User: The target is GhoS, the endoribonuclease antitoxin of a type V toxin-antitoxin system from Pluralibacter: MRHKHLGVFIITFAYPEALNEVHDKLTPLLLQYHFATVVADGHGVARPLPKDTWAIASFMSLSELTVFIKKIITIIPNFQPEIRVMTRDDYFSQAFSSQA

The starting binder is a nanobody: DVQLVESGGGLVQPGGSLRLSCAASGFTFRYYRMGWFRQAPGKEREFIGAISWNGDTTYYAVSEKGRFTISRDNSKNTLYLQMNSLRPEDTAVYYCAAADPYSTGFTPPSGYAYWGQGTLVTVSS

The predicted pose of the binder on its target:
């Protein structure tokens, strides 16, 4: 059974080369689509996200959101990053908690 | 208890093919960019290629020129390297690696948090 509900997702971009010029184009694009650089954790505490990491609230699934992000970044030429999409809970949980 | 275990290495004649596997455990495999590297005696560890967390994007070192194909099966926590048209200069220890989840670099070994122990591939007549 699928139900639409609002989720919070964390998106990480990784690049084959260090292309600082991409940040100048990517940042305003993502802000235009309401991606944020700060997210509330599971306790409601605002957490700034690392470089190249963004948050968005969306009714899309992980796979739908991945396709959407790939679509909107096509305006950046020669830019094919890895786009990792995680739920907020997964981002703050086991696999990434070793950074505490 | 992160483990990456390579297998499938061995002796192969020039022009032959091998398929390497890398079995992963102890971490959430599906969230990690994975890479293949190799190291010949007396040389630095060389990037071969990488595959995105969900497998939709692959990146290869220019030197491989389409002879190698990286794939993954997230349901089996396994990474693969298909190597075709093998040459004596492909002789090396082959390593799989899991990218640091906060690293954005693909090619330097320093961007990878977990490494296997390697599997030896020898290409010789």
């Amino acid at each position: 059974m699928r139900h639409k509900h609002l989720g919070v997702f964390i998106i990480t971009f990784a690049y084959p080369e260090a292309l600082n010029e991409v940040h100048d184009k990517l940042t305003p694009l993502l802000l235009q689509y309401h991606f944020a650089t700060v997210v509330a954790d599971g306790h409601g505490v605002a957490r700034p996200l690392p470089k190249d990491t963004w948050a968005i609230a969306s009714f899309m699934s992980l796979s739908e959101l991945t396709v959407f992000i790939k679509k909107i970044i096509t305006i950046i030429p020669n830019f094919q990053p890895e786009i990792r999409v995680m739920t907020r809970d997964d981002y703050f949980s086991q696999a990434f908690s070793s950074q505490a | 208890d992160v483990q990456l275990v390579e297998s499938g290495g061995g002796l192969v004649q020039p022009g032959g093919s091998l398929r390497l596997s890398c079995a992963a455990s102890g971490f959430t495999f599906r969230y990690y960019r994975m890479g293949w590297f190799r190291q010949a005696p007396g040389k630095e560890r060389e990037f071969i290629g990488a595959i995105s967390w969900n497998g939709d994007t692959t990146y290869y070192a220019v030197s491989e020129k389409g002879r190698f194909t990286i794939s993954r099966d997230n349901s089996k926590n396994t990474l693969y390297l298909q190597m075709n048209s093998l040459r004596p200069e492909d002789t090396a220890v082959y390593y799989c690696a899991a990218a640091d989840p906060y690293s954005t670099g693909f090619t330097p070994p320093s961007g990878y948090a977990y490494w296997g122990q390697g599997t030896l591939v020898t290409v010789s007549s």

Which part of the target is in play?

Expert: The site on GhoS spans strand residues such as Thr12 to Tyr15, Glu82 to Arg84 and Met86, loop residues such as Pro16, Glu17, Gln80 and Phe96, and the helix residue Tyr91. Numbering runs sequentially along each chain, without an antibody scheme. All structures and outcomes here are computed rather than measured, with each effect judged by comparing predicted interfaces. Each variant is made from the baseline, the best design so far.

User: What does N54L do in the binder's CDR2?

Expert: The starting design has no reliable placement on GhoS, so Asn54 has no known partners. The variant is predicted to bind worse and is dropped. It cannot be placed either, which leaves the cause unexplained.

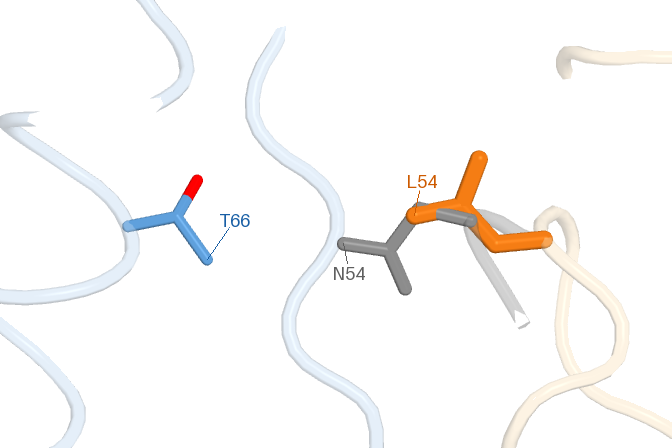
N54L near target Thr66, with the old side chain in gray, the new one in orange and target residues in blue. Dashes in these pictures mark polar contacts in a single prediction; the text goes by what most predictions agree on, which may be fewer bonds.

User: And Y102F, in CDR3?

Expert: The contacts of Tyr102 are likewise unknown. The mutation is predicted to be harmless but brings no gain, so tyrosine stays. The variant does settle into a pose, with Phe102 against target Pro50, Tyr91 and Phe96, a plausible setting for an aromatic ring.

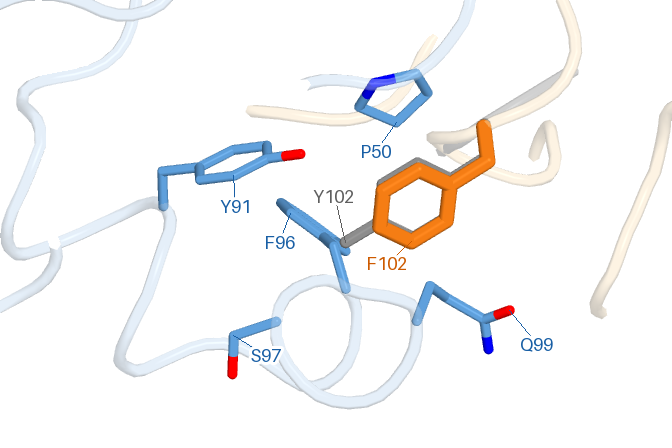
Y102F with target Pro50, Tyr91 and Phe96.

User: What about D56L in CDR2?

Expert: Asp56 has no assignable partner in the starting design. With leucine, predicted binding is worse, and the aspartate is retained. No trustworthy pose emerges to show why.

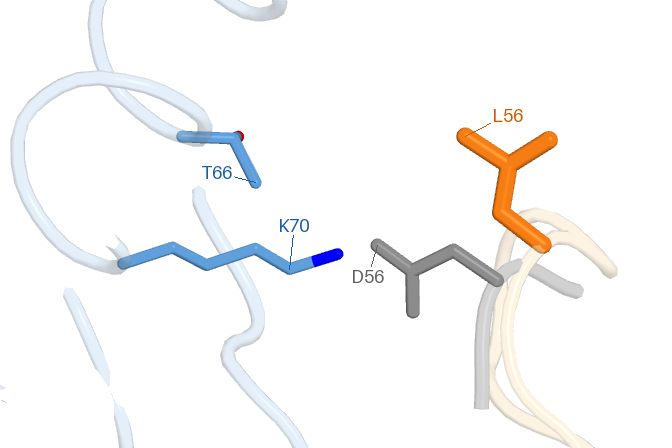
D56L with target Thr66 and Lys70.

User: How does Y31I in CDR1 fare?

Expert: What Tyr31 touches is also uncertain. This variant is predicted to bind better and becomes the baseline. It has a defined pose, in which Ile31 rests against target Phe96 and hydrogen-bonds through its backbone to target Arg84. The smaller hydrophobic side chain may let the loop come close enough to make that bond.

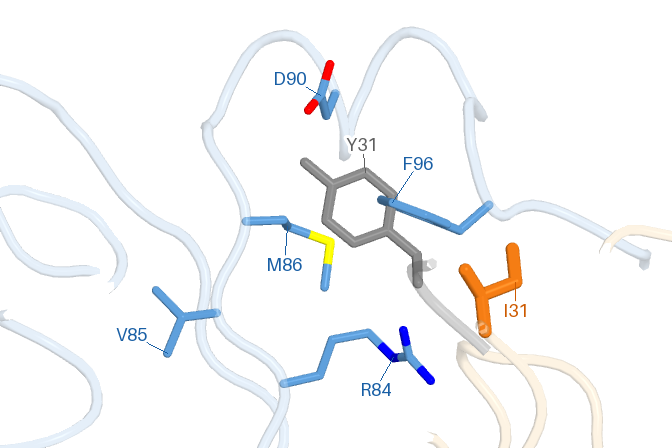
Y31I with target Arg84, Met86 and Phe96.

User: With Ile31 in place, what does T57D do?

Expert: Thr57, in CDR2, lies against target Gln80. Aspartate is predicted to be very harmful and is rejected. The nanobody no longer has a dependable pose, perhaps because a charged group is costly to shield from water at a packing position.

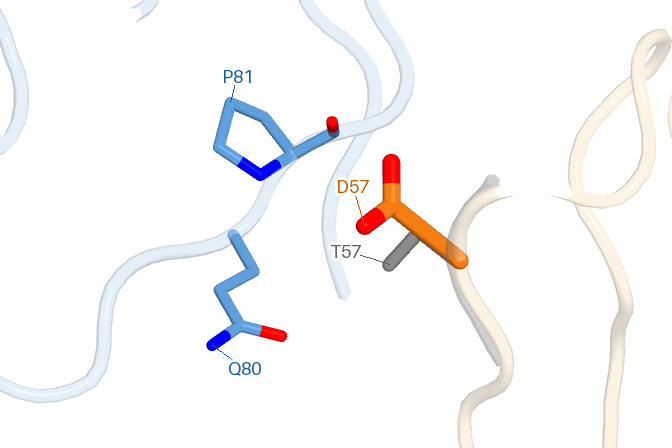
T57D laid onto the earlier design's pose, with target Gln80 and Pro81.

User: What happens with F106I in CDR3?

Expert: Phe106 covers target Ala14, Tyr15 and Pro16, and its backbone hydrogen-bonds to target Glu17. The variant is predicted to bind worse, so the baseline stands. Ile106 reaches only Ala14 and Tyr15, and both it and binder Thr107 lose their backbone bonds to Glu17. Branching close to the backbone may shift this stretch of the loop.

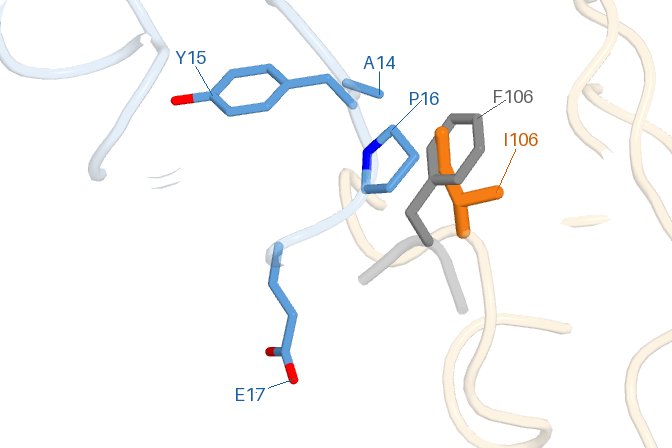
F106I with target Ala14, Tyr15, Pro16 and Glu17.

User: And Y102W?

Expert: In this baseline, Tyr102 sits against target Tyr91 and Phe96 and hydrogen-bonds to the Tyr91 backbone. Tryptophan is predicted to be harmful and is not kept. Trp102 trades those contacts for packing against target Gln94, while binder Trp53 loses its bond to the backbone of target Ile83. The wider ring probably fits poorly where tyrosine sits.

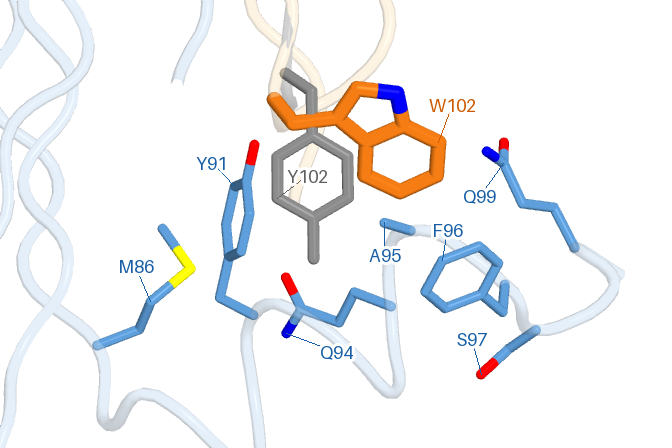
Y102W with target Tyr91, Gln94 and Phe96.

User: What does T107S change?

Expert: Thr107, in CDR3, hydrogen-bonds to target Glu17 through both backbone and side chain. Predicted binding is about the same, and threonine stays. Ser107 makes both bonds, suggesting that the methyl group it lacks contributes little.

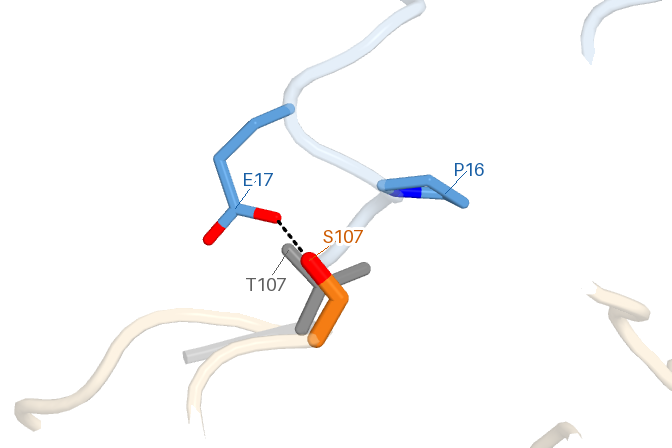
T107S with target Pro16 and Glu17.

User: How about D100H, also in CDR3?

Expert: Asp100 has no consistent contact with GhoS. The variant is predicted to bind worse and is set aside. His100 has no lasting contact either, but binder Tyr102 switches its hydrogen bond from the backbone of target Tyr91 to target Gln94. Asp100 may therefore act indirectly, by shaping the loop.

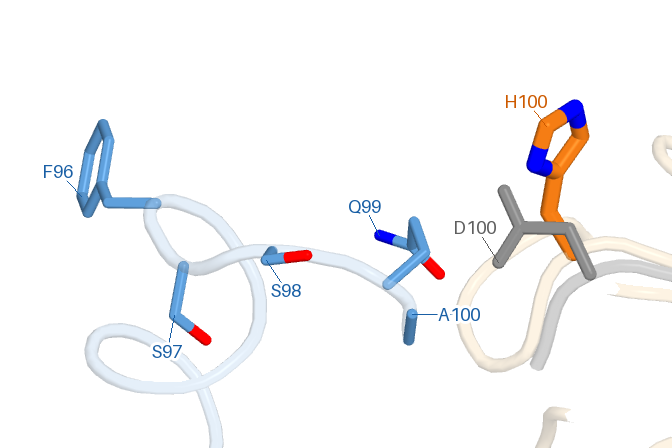
D100H with target Phe96 through Ala100.

User: What is the effect of R33V in CDR1?

Expert: Arg33 lies along target Glu82 and forms a salt bridge with it. Predicted binding is far worse with valine, so arginine remains. The variant cannot be placed reliably. A short nonpolar side chain supplies neither reach nor positive charge, which suggests that this pairing anchors the nanobody.

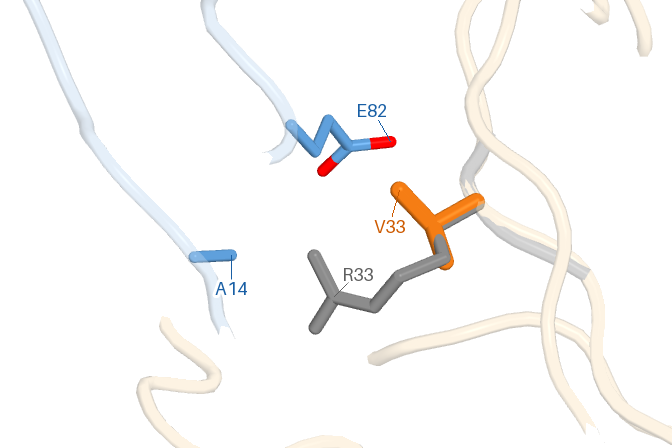
R33V laid onto the earlier design's pose, with target Ala14 and Glu82.

User: And P108L in CDR3?

Expert: Pro108 rests against target Glu17. Leucine is predicted to be harmless, though no improvement, and is not adopted. Leu108 only grazes Glu17, and the bond from binder Trp53 to the target Ile83 backbone disappears. Neither contact seems decisive.

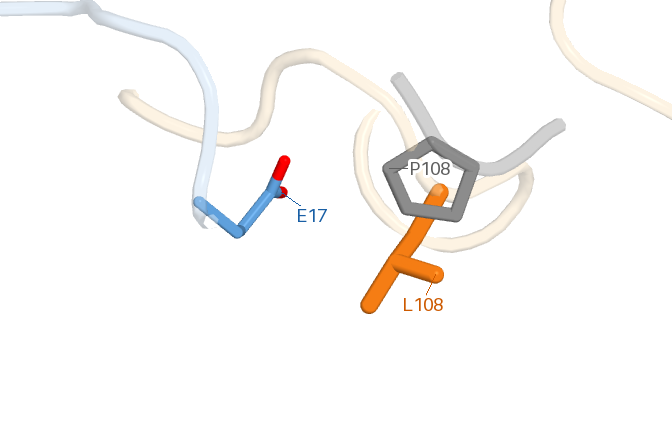
P108L with target Glu17.

User: What about P108Y at the same position?

Expert: The starting point is again proline against target Glu17. The prediction is essentially unchanged, and so the baseline holds. Tyr108 keeps the Glu17 contact, while binder Trp53 again loses its bond to target Ile83. There appears to be room for a large ring, but little for it to gain.

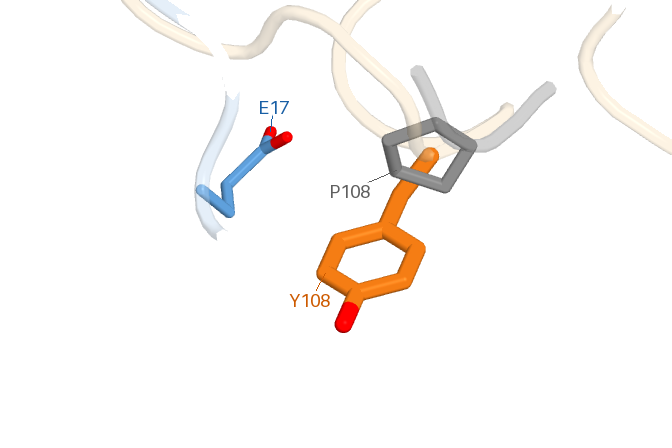
P108Y with target Glu17.

User: How does D56Q fare?

Expert: In the current pose, Asp56 forms a salt bridge with target Lys70. The variant is predicted to bind far worse and is discarded. It has no convincing pose. Glutamine is polar but neutral, and since leucine is also unfavorable here, the negative charge may be what counts.

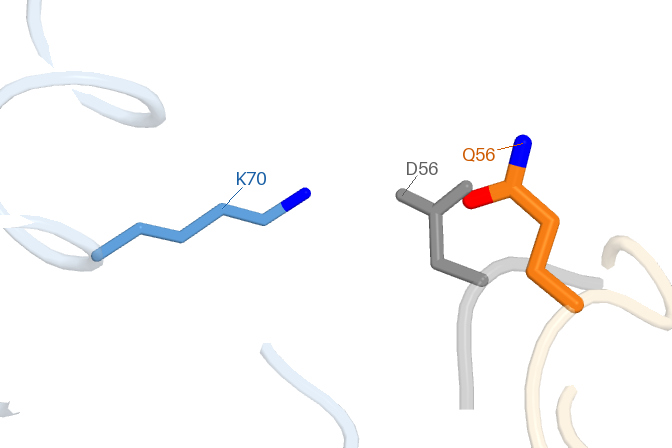
D56Q with target Lys70.

User: What does W53I do in CDR2?

Expert: Trp53 lies across target Glu82 and Arg84. Its backbone hydrogen-bonds to Glu82, and its side chain to the backbone of target Ile83. The mutation is predicted to be severely harmful, so tryptophan stays. The pose becomes uncertain, probably because isoleucine cannot replace the broad ring. The Ile83 bond alone is an unlikely explanation, since P108L and P108Y lose it without evident cost.

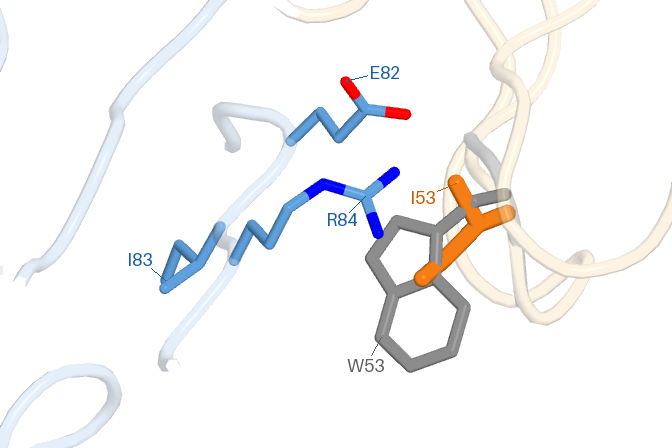
W53I laid onto the earlier design's pose, with target Glu82, Ile83 and Arg84.

User: What happens with F106M?

Expert: Phe106 still covers target Ala14, Tyr15 and Pro16, with a backbone bond to target Glu17. Methionine is predicted to be helpful and joins Ile31 in the baseline. Met106 keeps the packing without that bond. Binder Thr104 gains contact with target Thr12, while binder Trp53 loses its bond to target Ile83. A flexible, unbranched chain may follow this surface better than either a rigid ring or isoleucine.

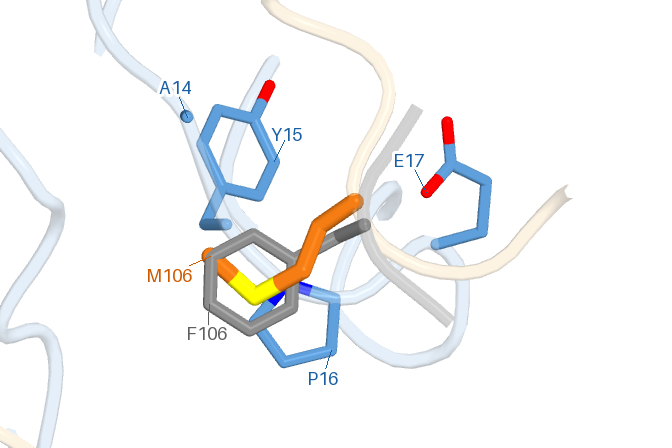
F106M with target Ala14, Tyr15, Pro16 and Glu17.

User: And T57L on that baseline?

Expert: Here Thr57 only brushes target Gln80. The variant is predicted to bind better, and the mutation is carried forward. Leu57 makes fuller contact with Gln80, although binder Tyr102 loses a hydrogen bond to the backbone of target Asp90. Taken with the aspartate result, this suggests that the position suits a longer, nonpolar side chain.

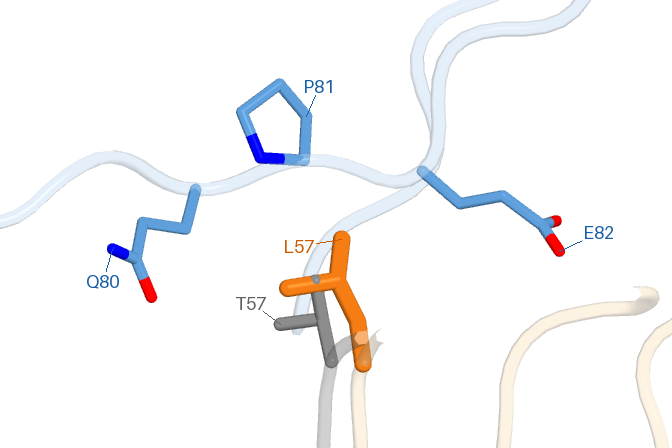
T57L with target Gln80, Pro81 and Glu82.

User: How about G111R in CDR3?

Expert: Gly111 makes no persistent contact with the target. Arginine is predicted to be harmful, so glycine is retained. Arg111 scarcely reaches target Glu17 and forms no salt bridge. Binder Thr104 gains a bond to the backbone of target Lys51, but binder Tyr102 comes off target Phe96. Replacing the flexible glycine may rearrange the loop.

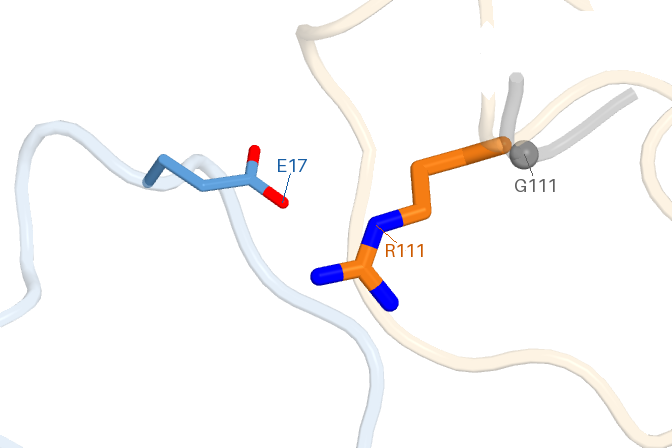
G111R with target Glu17.

User: What does P108S do?

Expert: Pro108 still lies against target Glu17. Serine is predicted to be neutral, and proline stays. Ser108 makes only glancing contact with Glu17. As with leucine and tyrosine, the identity of this side chain seems to matter little.

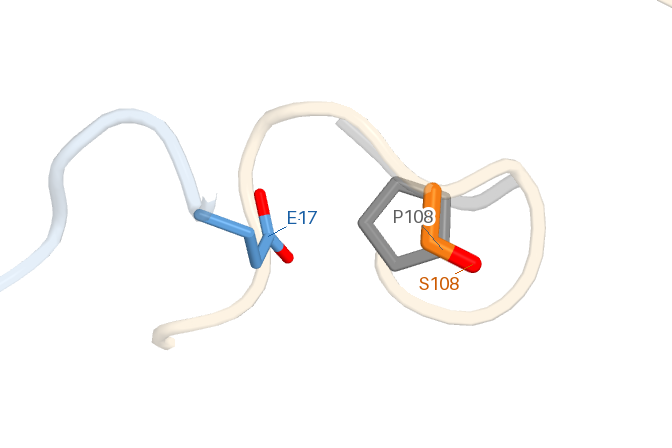
P108S with target Glu17.

User: And Y102R?

Expert: Tyr102 now touches target Tyr91, Gln94 and Phe96. With arginine the nanobody is predicted to bind better, making this the new baseline. Arg102 lies against target Met86, Tyr91 and Phe96 and hydrogen-bonds to the backbones of target Tyr91 and Ser93. Its slender stem probably preserves packing while its tip donates bonds to backbone carbonyls, a combination that the aromatic residues tried here offer less readily.

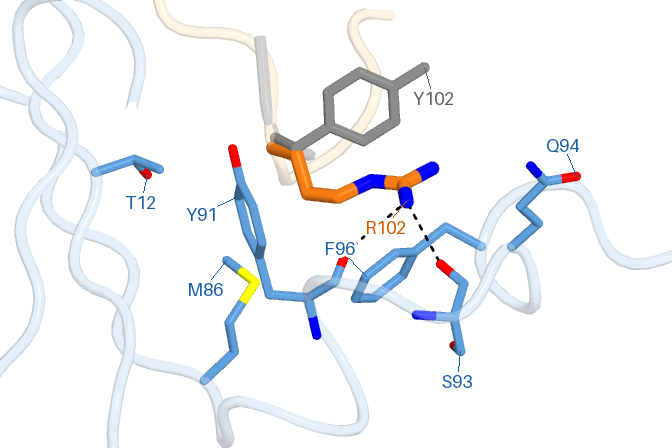
Y102R with target Met86, Tyr91, Ser93 and Phe96.

User: Which design is best overall?

Expert: It carries Y31I+T57L+Y102R+F106M, and its sequence is: DVQLVESGGGLVQPGGSLRLSCAASGFTFRIYRMGWFRQAPGKEREFIGAISWNGDLTYYAVSEKGRFTISRDNSKNTLYLQMNSLRPEDTAVYYCAAADPRSTGMTPPSGYAYWGQGTLVTVSS

It is predicted to bind far better than the starting design, with a confidently modelled interface involving all three CDRs.

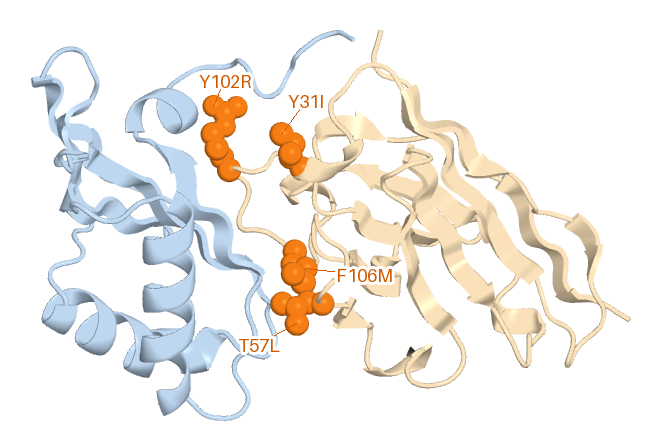
The whole final complex, with the target in pale blue, the binder in pale orange and the side chains that differ from the start as orange spheres.

User: What does this target want from a binder?

Expert: The predictions favor a core built around target Glu82, with the positive charge of binder Arg33 paired to it and the broad ring of binder Trp53 spanning it and target Arg84. Binder Ser52 and Tyr59 also contact Glu82, though no variant tests them.

Around that core, they favor aliphatic side chains of suitable shape: binder Ile31 against target Phe96, binder Leu57 against target Gln80, and the unbranched binder Met106 over target Ala14 to Pro16. Binder position 102 does best with arginine, which combines packing with hydrogen bonds to the target backbone. At binder position 107, either threonine or serine offers a hydroxyl to target Glu17, while position 108 tolerates varied side chains.

The predictions argue against replacing the binder's Arg33 or Trp53 with smaller hydrophobic residues, and against aspartate at 57, tryptophan at 102 or isoleucine at 106. They also favor keeping binder Asp56 acidic, although its salt bridge to target Lys70 is not among the final contacts. Binder Asp100 and Gly111 appear best left alone, because even residues with no stable target contact may hold CDR3 in the shape that the interface needs.